# Side-chain replacements in a minibinder for a bacterial Ap4A hydrolase

The starting design is an 89-residue minibinder in which a loop links the first and second helices. It has no reliably predicted position on its target, a bacterial diadenosine tetraphosphate (Ap4A) hydrolase of the HIT family. All structures and binding effects described here are computed, not measured.

Target sequence: MSCEITSGRRTVPGGAVQETRFFHAHQDVAYPIPGQIVVTAKRHFCFLTEMSQAETSEFLPLVQRIRREQERQLGIEHVYYIYNEDTTHHFHLWMVPRYPWMARFGKSIEAVRPALRHAREQMSSEHHLAAVAEAAAKLRESLAREVEGD

Starting binder sequence: GRIPEADMTPEQRAERARIRAEQYERLLPLKRRMLALMAADDAMPDDYGEVYSLYLQAAFYQELGDDPAKFERLARRLEAALDREEAAQ

Structure prediction before any mutation:
Amino acid sequence: MSCEITSGRRTVPGGAVQETRFFHAHQDVAYPIPGQIVVTAKRHFCFLTEMSQAETSEFLPLVQRIRREQERQLGIEHVYYIYNEDTTHHFHLWMVPRYPWMARFGKSIEAVRPALRHAREQMSSEHHLAAVAEAAAKLRESLAREVEGD
Amino acid sequence: GRIPEADMTPEQRAERARIRAEQYERLLPLKRRMLALMAADDAMPDDYGEVYSLYLQAAFYQELGDDPAKFERLARRLEAALDREEAAQ
Repeated sequence: MSCEITSGRRTVPGGAVQETRFFHAHQDVAYPIPGQIVVTAKRHFCFLTEMSQAETSEFLPLVQRIRREQERQLGIEHVYYIYNEDTTHHFHLWMVPRYPWMARFGKSIEAVRPALRHAREQMSSEHHLAAVAEAAAKLRESLAREVEGD
Repeated sequence: GRIPEADMTPEQRAERARIRAEQYERLLPLKRRMLALMAADDAMPDDYGEVYSLYLQAAFYQELGDDPAKFERLARRLEAALDREEAAQ
């Protein structure tokens, strides 16, 4: 990937944290949980088995890099990985961090929907959105420094 | 392509900011429609994967501001996908 616009590196503003040949990775903005990342395929396909070998070779390392920086930069200890083939019309992987405040909504997947609802309804203040932007910026900057020959 | 900030004049920087703001205003009602669908379906983006994917792609280009044609194509695709999902409600 060409990462070099300002000093041989590409700067991606806003909610985007990385673009690769085959994928976009974005801070989720519909549910403003800091460090919640969606990895979306550029090509339209729906089933995991349709992913090409070239895409597969890029996908898992990208997800691993993001996951590592979620821990290193944001202190995220656990992540839920979500993709439902029966309801989606385009491949993506949702990486939902589990923060301590989510404990009141339960364990495991049962907590995810209430946490998302909470974020949409209660985490849209200027302070919350600034925290989301800061988290995205930290991930973007660290991923740019850790570029592998993708 | 994108013009590096060091190569942009103040006028070019101002125009890029204007494009970003215009694109933000274009995208905002589409975001609101998407969130309304997700609220009705109790908040899993996977239930609206095409809509959500198109929104994220459009938001990416909105934030860059350096490819208005691609942003508009994505925004139109997003609008069409929203129309389909809303009709299915």

Every replacement is in the binder. Each variant is built on, and compared with, the best design so far, called the reference.

## 1. Leu64→Trp

Leu64, in the second helix, has no defined partner on the target. From what the model says, Leu64→Trp likely has no effect on binding. The indole rests against target Glu19 and hydrogen-bonds to it, but this brings no clear advantage, and the starting design remains the reference.

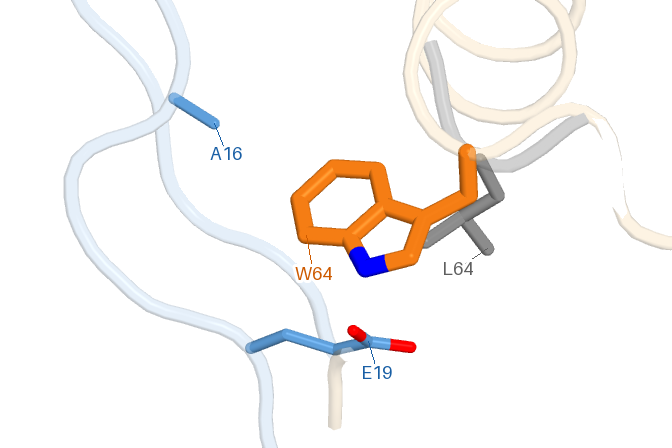
Leu64→Trp with target Ala16 and Glu19, the old binder overlaid on the new pose; the old side chain is gray, the new one orange and target residues blue. Only one of the repeated predictions is pictured each time, with dashes for its possible hydrogen bonds; the text counts only contacts that most of the models share.

## 2. Leu35→Ile

Leu35 lies in the first helix, with no assignable contacts. With Leu35→Ile in place, predicted binding stays level. The binder's position remains uncertain, and exchanging one hydrophobic isomer for another is probably too modest a change to settle it. Leu35 stays.

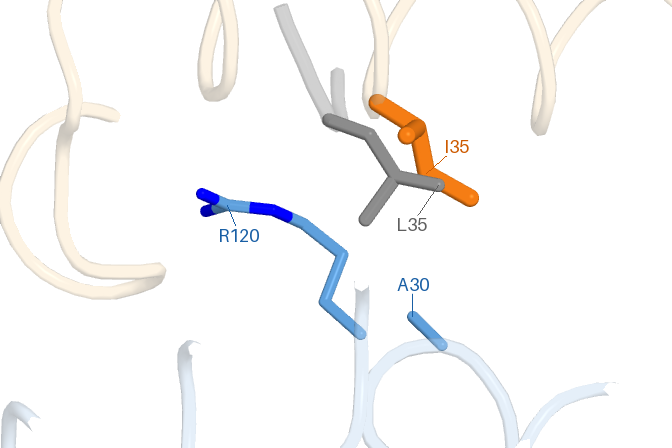
Leu35→Ile with target Ala30 and Arg120.

## 3. Phe60→Leu

Phe60, in the second helix, has no established partner. Binding to the target is examined for Phe60→Leu, and the computed result is parity with the reference. The complex is still poorly defined, so the smaller side chain reveals little about what this position needs. Phe60 is retained.

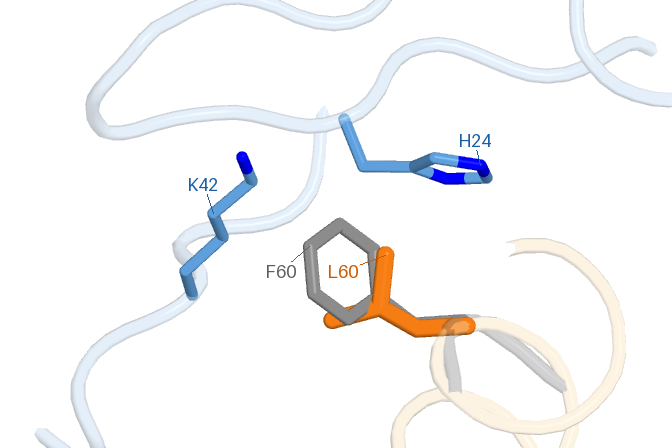
Phe60→Leu with target His24 and Lys42, the old binder overlaid on the new pose.

## 4. Ala43→Leu + Gly49→Asp

Both residues belong to the connecting loop, and neither has known contacts. According to the model, the pair likely diminishes binding, and it is dropped. No dependable interface appears. Losing glycine could restrict the loop's shape, but that effect cannot be separated from the added leucine.

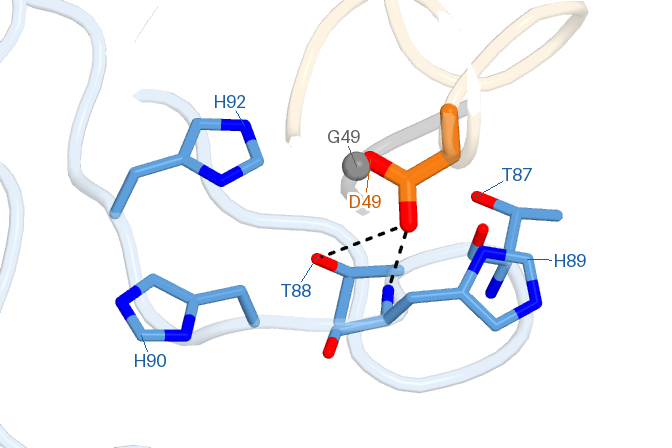
Gly49→Asp with target Thr87, Thr88, His89, His90 and His92.

## 5. Ala39→Glu + Gly65→Thr

Ala39 is in the first helix and Gly65 follows the second; neither has an identifiable partner. With both replacements in place, predicted binding falls. The binder still lacks a settled position, so no contact explains the loss. Neither replacement is kept.

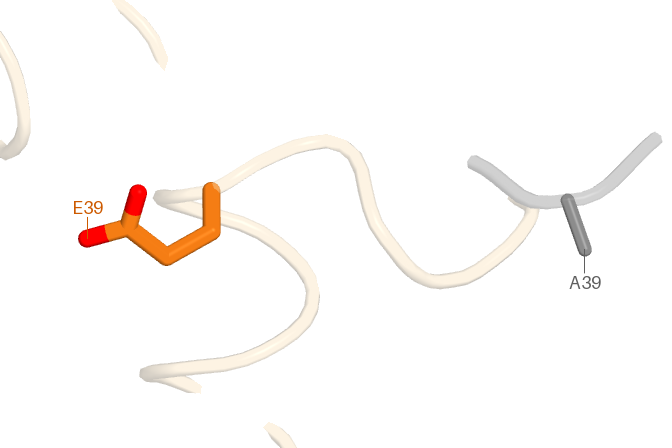
Ala39→Glu, the old binder overlaid on the new pose, with no target residue near enough to draw.

## 6. Leu35→Ala + Asp47→Phe

Leu35 of the first helix and Asp47 of the loop have no defined contacts. For this variant, the computed result is a loss relative to the reference. It trims one hydrophobic side chain and puts another in place of a charge, but with the docking unresolved, the cause is unknown. The reference stands.

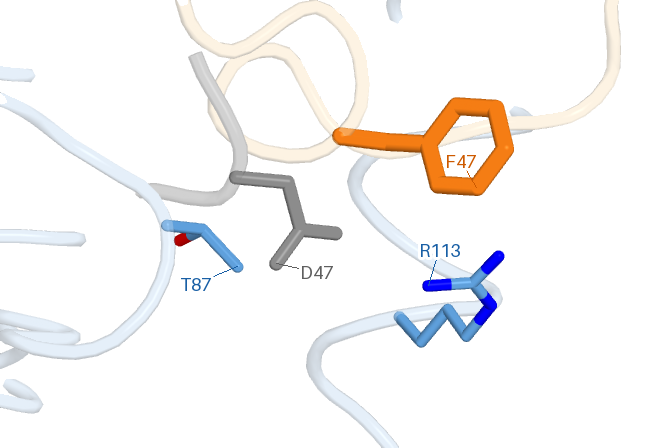
Asp47→Phe with target Thr87 and Arg113.

## 7. Asp47→Glu + Phe60→Glu

Neither loop residue Asp47 nor helical Phe60 has an assigned partner. The model indicates that the pair likely weakens binding, and it is set aside. No reliable contacts emerge. Since leucine is tolerated at position 60, a charge there may be the problem, although the longer acid at position 47 could also contribute.

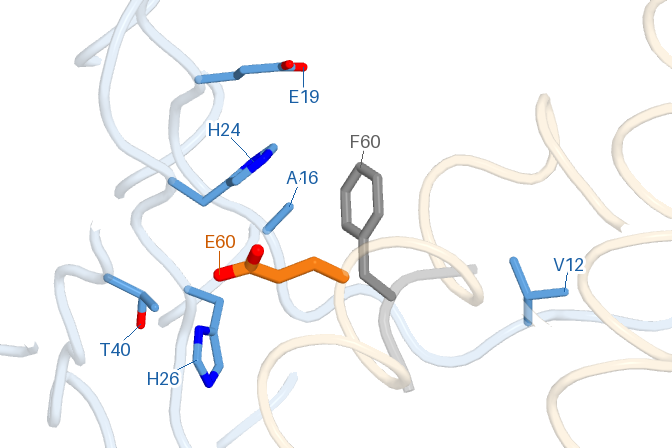
Phe60→Glu with target Val12, Ala16, Glu19, His24, His26 and Thr40.

## 8. Tyr48→Leu

Tyr48 sits in the connecting loop, without established contacts. With Tyr48→Leu in place, modelled binding falls. The arrangement of the chains stays uncertain, but this single change suggests that the aromatic ring or its hydroxyl does something leucine cannot. Tyr48 stays.

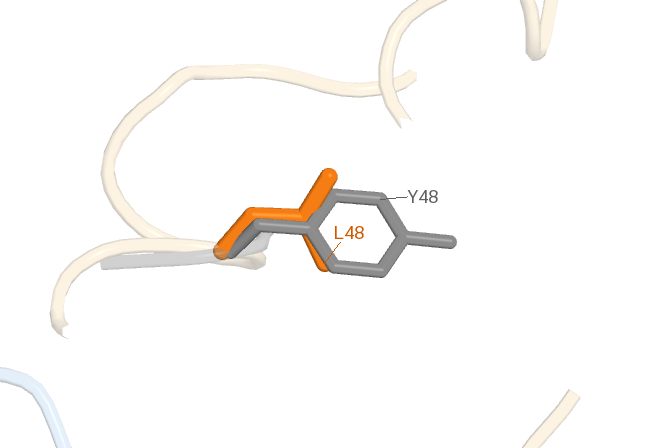
Tyr48→Leu, the old binder overlaid on the new pose, with no target residue near enough to draw.

## 9. Gln57→Phe

Gln57, in the second helix, has no defined partner. When binding is computed for Gln57→Phe, the result is parity with the reference. The ring lies against target His24 and Lys42, yet this nonpolar contact appears insufficient to improve the complex. Gln57 is retained.

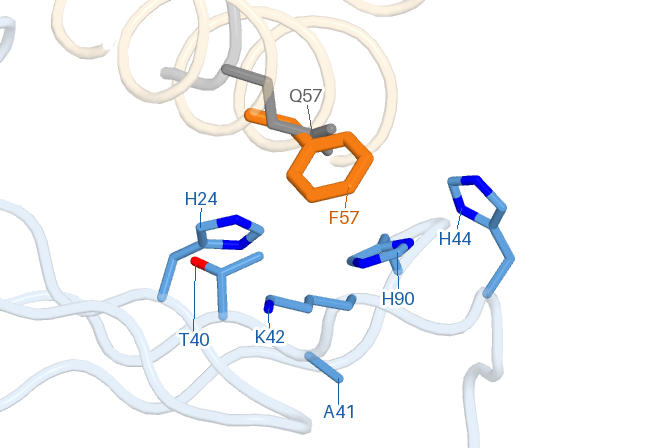
Gln57→Phe with target His24, Thr40, Ala41, Lys42, His44 and His90.

## 10. Asp42→Tyr

Asp42 is a loop residue with no assignable contacts. From what the model says, Asp42→Tyr likely diminishes binding, and it is discarded. The loss of negative charge or the added bulk could be responsible, but there is no trustworthy interface to distinguish them.

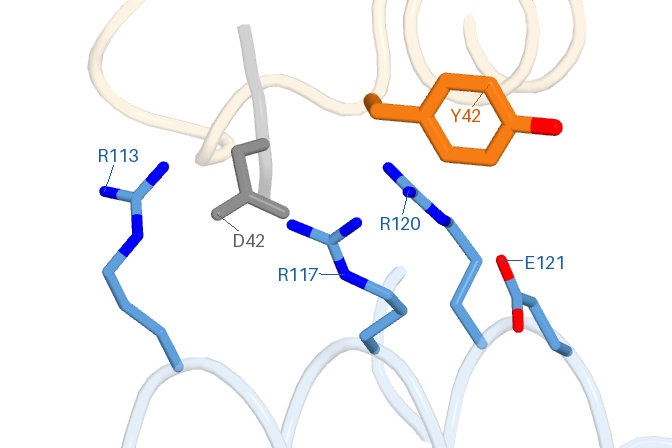
Asp42→Tyr with target Arg113, Arg117, Arg120 and Glu121.

## 11. Asp46→Met

Asp46, also in the loop, has no known partner. With Asp46→Met in place, predicted binding stays level. The binder remains without a defined position, so this tolerance says little about the acid's value in a formed interface. Asp46 stays.

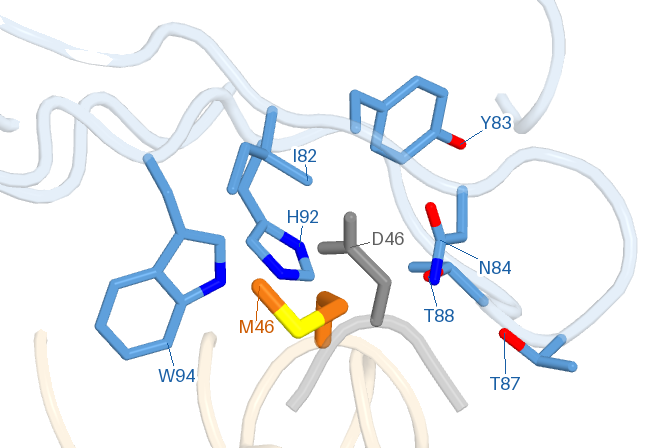
Asp46→Met with target Ile82, Tyr83, Asn84, Thr87, Thr88, His92 and Trp94.

## 12. Tyr52→Val + Tyr61→His

Both tyrosines lie in the second helix, with no established contacts. The computed result for this variant is a loss relative to the reference, and its placement is still unreliable. Both side chains shrink and valine is less suited to a helix, but neither change can be singled out. The tyrosines are retained.

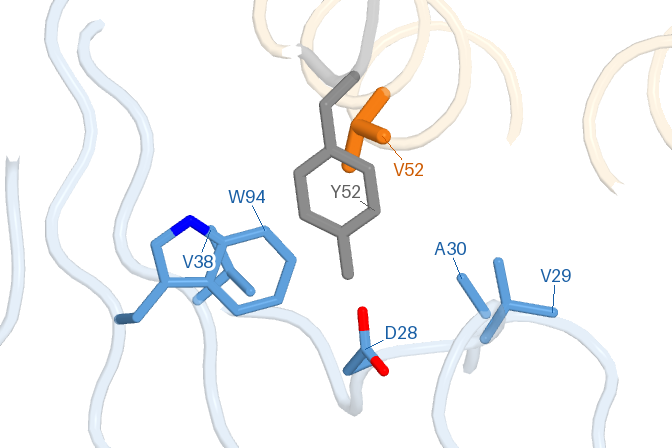
Tyr52→Val with target Asp28, Val29, Ala30, Val38 and Trp94.

## 13. Tyr55→Met

Tyr55, in the second helix, has no identifiable partner. According to the model, Tyr55→Met likely enhances binding. The binder now takes a defined position, with Met55 against target Val29. A flexible, nonpolar chain plausibly fits this small hydrophobic residue better than a rigid phenol does, letting neighboring side chains reach the target. This variant becomes the reference.

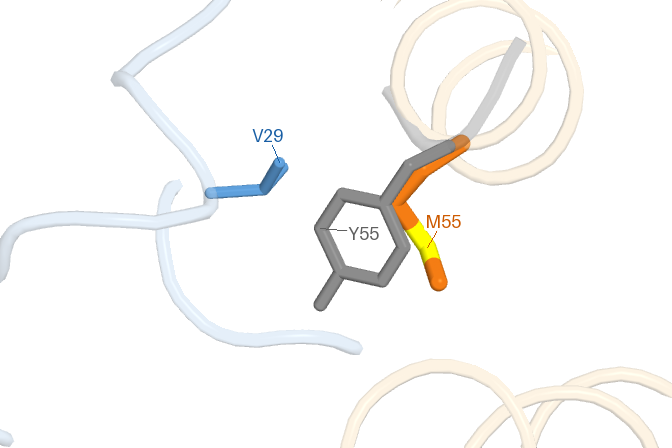
Tyr55→Met with target Val29.

## 14. Asp46→Lys + Tyr52→Val

In the reference, loop residue Asp46 hydrogen-bonds to target Asn84 and His92 and, through its backbone, to Thr87. Tyr52 of the second helix hydrogen-bonds to target Asp28 and Trp94 and lies against Ala30, His92 and Trp94.

With both replacements in place, predicted binding falls sharply, and the binder loses its defined position. Lysine reverses a charge and cannot accept hydrogen bonds as aspartate does, while valine lacks both the reach and the hydroxyl of tyrosine. Either could account for the loss, and neither is kept.

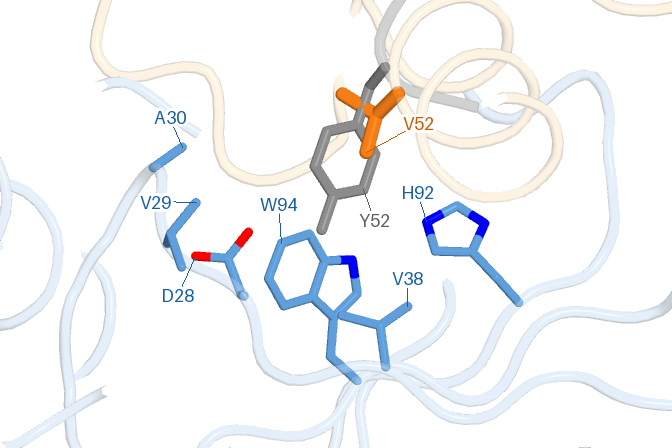
Tyr52→Val with target Asp28, Val29, Ala30, Val38, His92 and Trp94.

## 15. Ser53→His

Ser53, in the second helix, touches target His90. For Ser53→His, the computed result is a large gain over the reference.

His53 contacts both His89 and His90 in the target loop, probably because its ring spans a gap that serine leaves open. Elsewhere, binder Met34 and Tyr52 gain contact with target Val29, and the backbone of binder Leu56 hydrogen-bonds to target His26, although Tyr52 leaves target His92. The benefit may therefore include better seating of both helices. His53 joins Met55 in the reference.

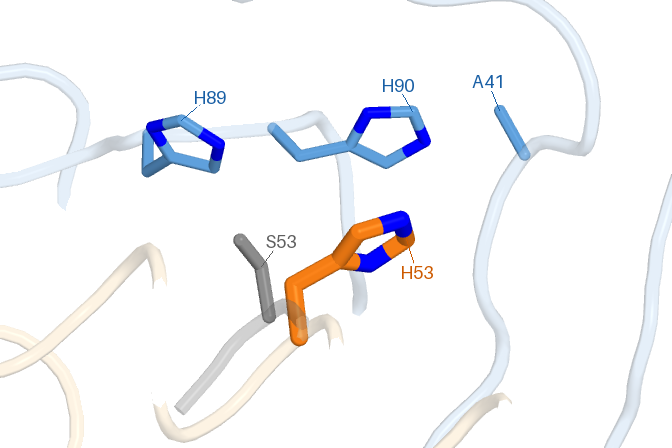
Ser53→His with target Ala41, His89 and His90.

## 16. Lys31→Gln + His53→Ser

Lys31 of the first helix touches target Val12 and hydrogen-bonds to the backbone of target Val29. His53 lies against target His89 and His90. The model indicates that the pair likely diminishes binding greatly.

Gln31 keeps the backbone bond but loses Val12, and Ser53 reaches only His90. Binder Gln57 also loses its hydrogen bonds to target His24 and Thr40. Undoing the histidine replacement could explain much of the decline, so the effect of Gln31 itself is unresolved. The reference is unchanged.

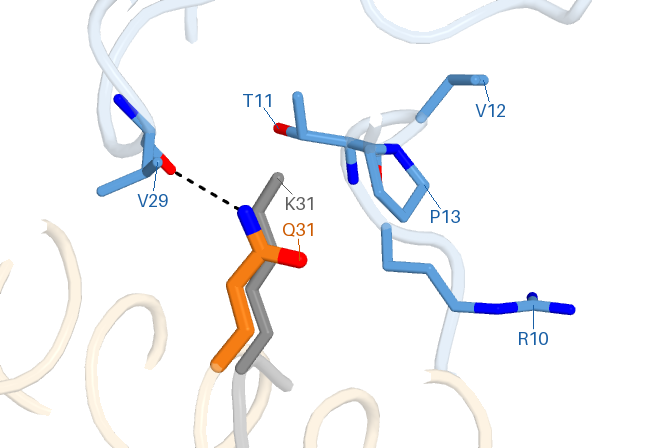
Lys31→Gln with target Arg10, Thr11, Val12, Pro13 and Val29.

## 17. Glu50→Thr

Glu50, early in the second helix, rests against target His89. With Glu50→Thr in place, modelled binding falls steeply.

Thr50 only grazes His89. Binder Asp46 gains a hydrogen bond to the backbone of target Asn84, but binder Tyr52 loses contact with target Val29 and Ala30, and binder Gln57 loses its bond to target His24. The short, branched side chain probably supports this end of the helix less well, disturbing contacts farther along. Glu50 stays.

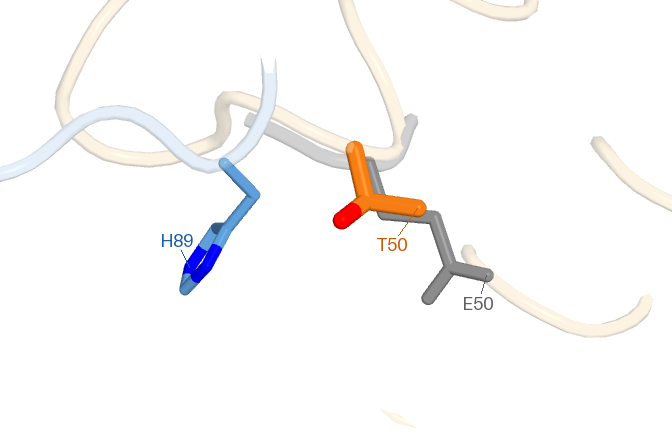
Glu50→Thr with target His89.

## 18. Lys31→Arg + Glu63→Phe

Lys31 touches target Val12 and bonds to the backbone of target Val29. Glu63, late in the second helix, contacts target Ala16 and forms a salt bridge with target Arg140. The computed result for this variant is a gain over the reference.

Arg31 preserves the backbone bond and now lies against target Pro13. Phe63 gives up the salt bridge but contacts target Arg9, Thr11, Ala16 and Arg140, and its backbone hydrogen-bonds to Arg9. Broad contact between the ring and these side chains may outweigh the lost ion pair, although the gain cannot be assigned to either replacement alone. Both are kept.

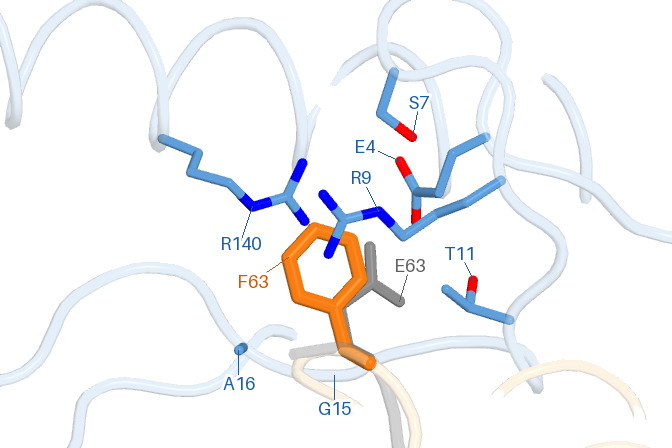
Glu63→Phe with target Glu4, Ser7, Arg9, Thr11, Gly15, Ala16 and Arg140.

## The final design

The best design overall carries Lys31→Arg + Ser53→His + Tyr55→Met + Glu63→Phe. It is predicted to bind far better than the starting design, through a confidently modelled interface.

Final binder sequence: GRIPEADMTPEQRAERARIRAEQYERLLPLRRRMLALMAADDAMPDDYGEVYHLMLQAAFYQFLGDDPAKFERLARRLEAALDREEAAQ

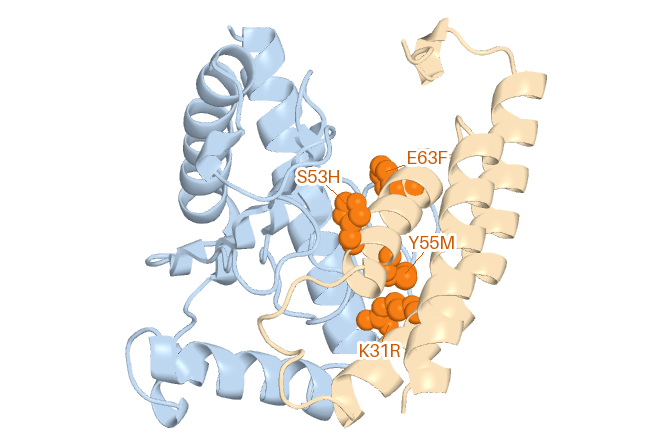
The final complex, with the target pale blue, the binder pale orange and side chains that differ from the start as orange spheres.

## What the predictions favor against this target

The predictions favor nonpolar side chains around target Val29 and Ala30, supplied by binder Met34, Leu35, Met38, Met55 and Leu56. At position 55, flexible methionine is preferred to tyrosine. Beside this patch, binder Tyr52 combines ring contact with hydrogen bonds to target Asp28 and Trp94.

The target loop bearing His89 and His90 appears to reward reach. Histidine at binder position 53 and glutamate at 50 have the clearest support from single replacements. Binder Tyr48, which also outperforms leucine, lies against target His90 and His92. Nearby, binder Asp46 forms a salt bridge with target Arg113 in the final model, suggesting that an acid suits this position.

On the target's strands, binder Gln57 hydrogen-bonds to His24 and Thr40, while binder Phe60 covers a patch that includes His24 and His26. Toward the target's N-terminus, the predictions favor binder Arg31 and Phe63 as a pair, the former donating a hydrogen bond to the target backbone and the latter offering a broad aromatic face.

The predictions argue against shortening binder positions 50 or 53, replacing Tyr48 with leucine, or placing tyrosine at 42. Valine at 52, lysine at 46 and glutamate at 60 also warrant caution, though they appear only in combinations. An added aromatic contact is not sufficient in itself, since Trp64 and Phe57 each reach the target without improving predicted binding.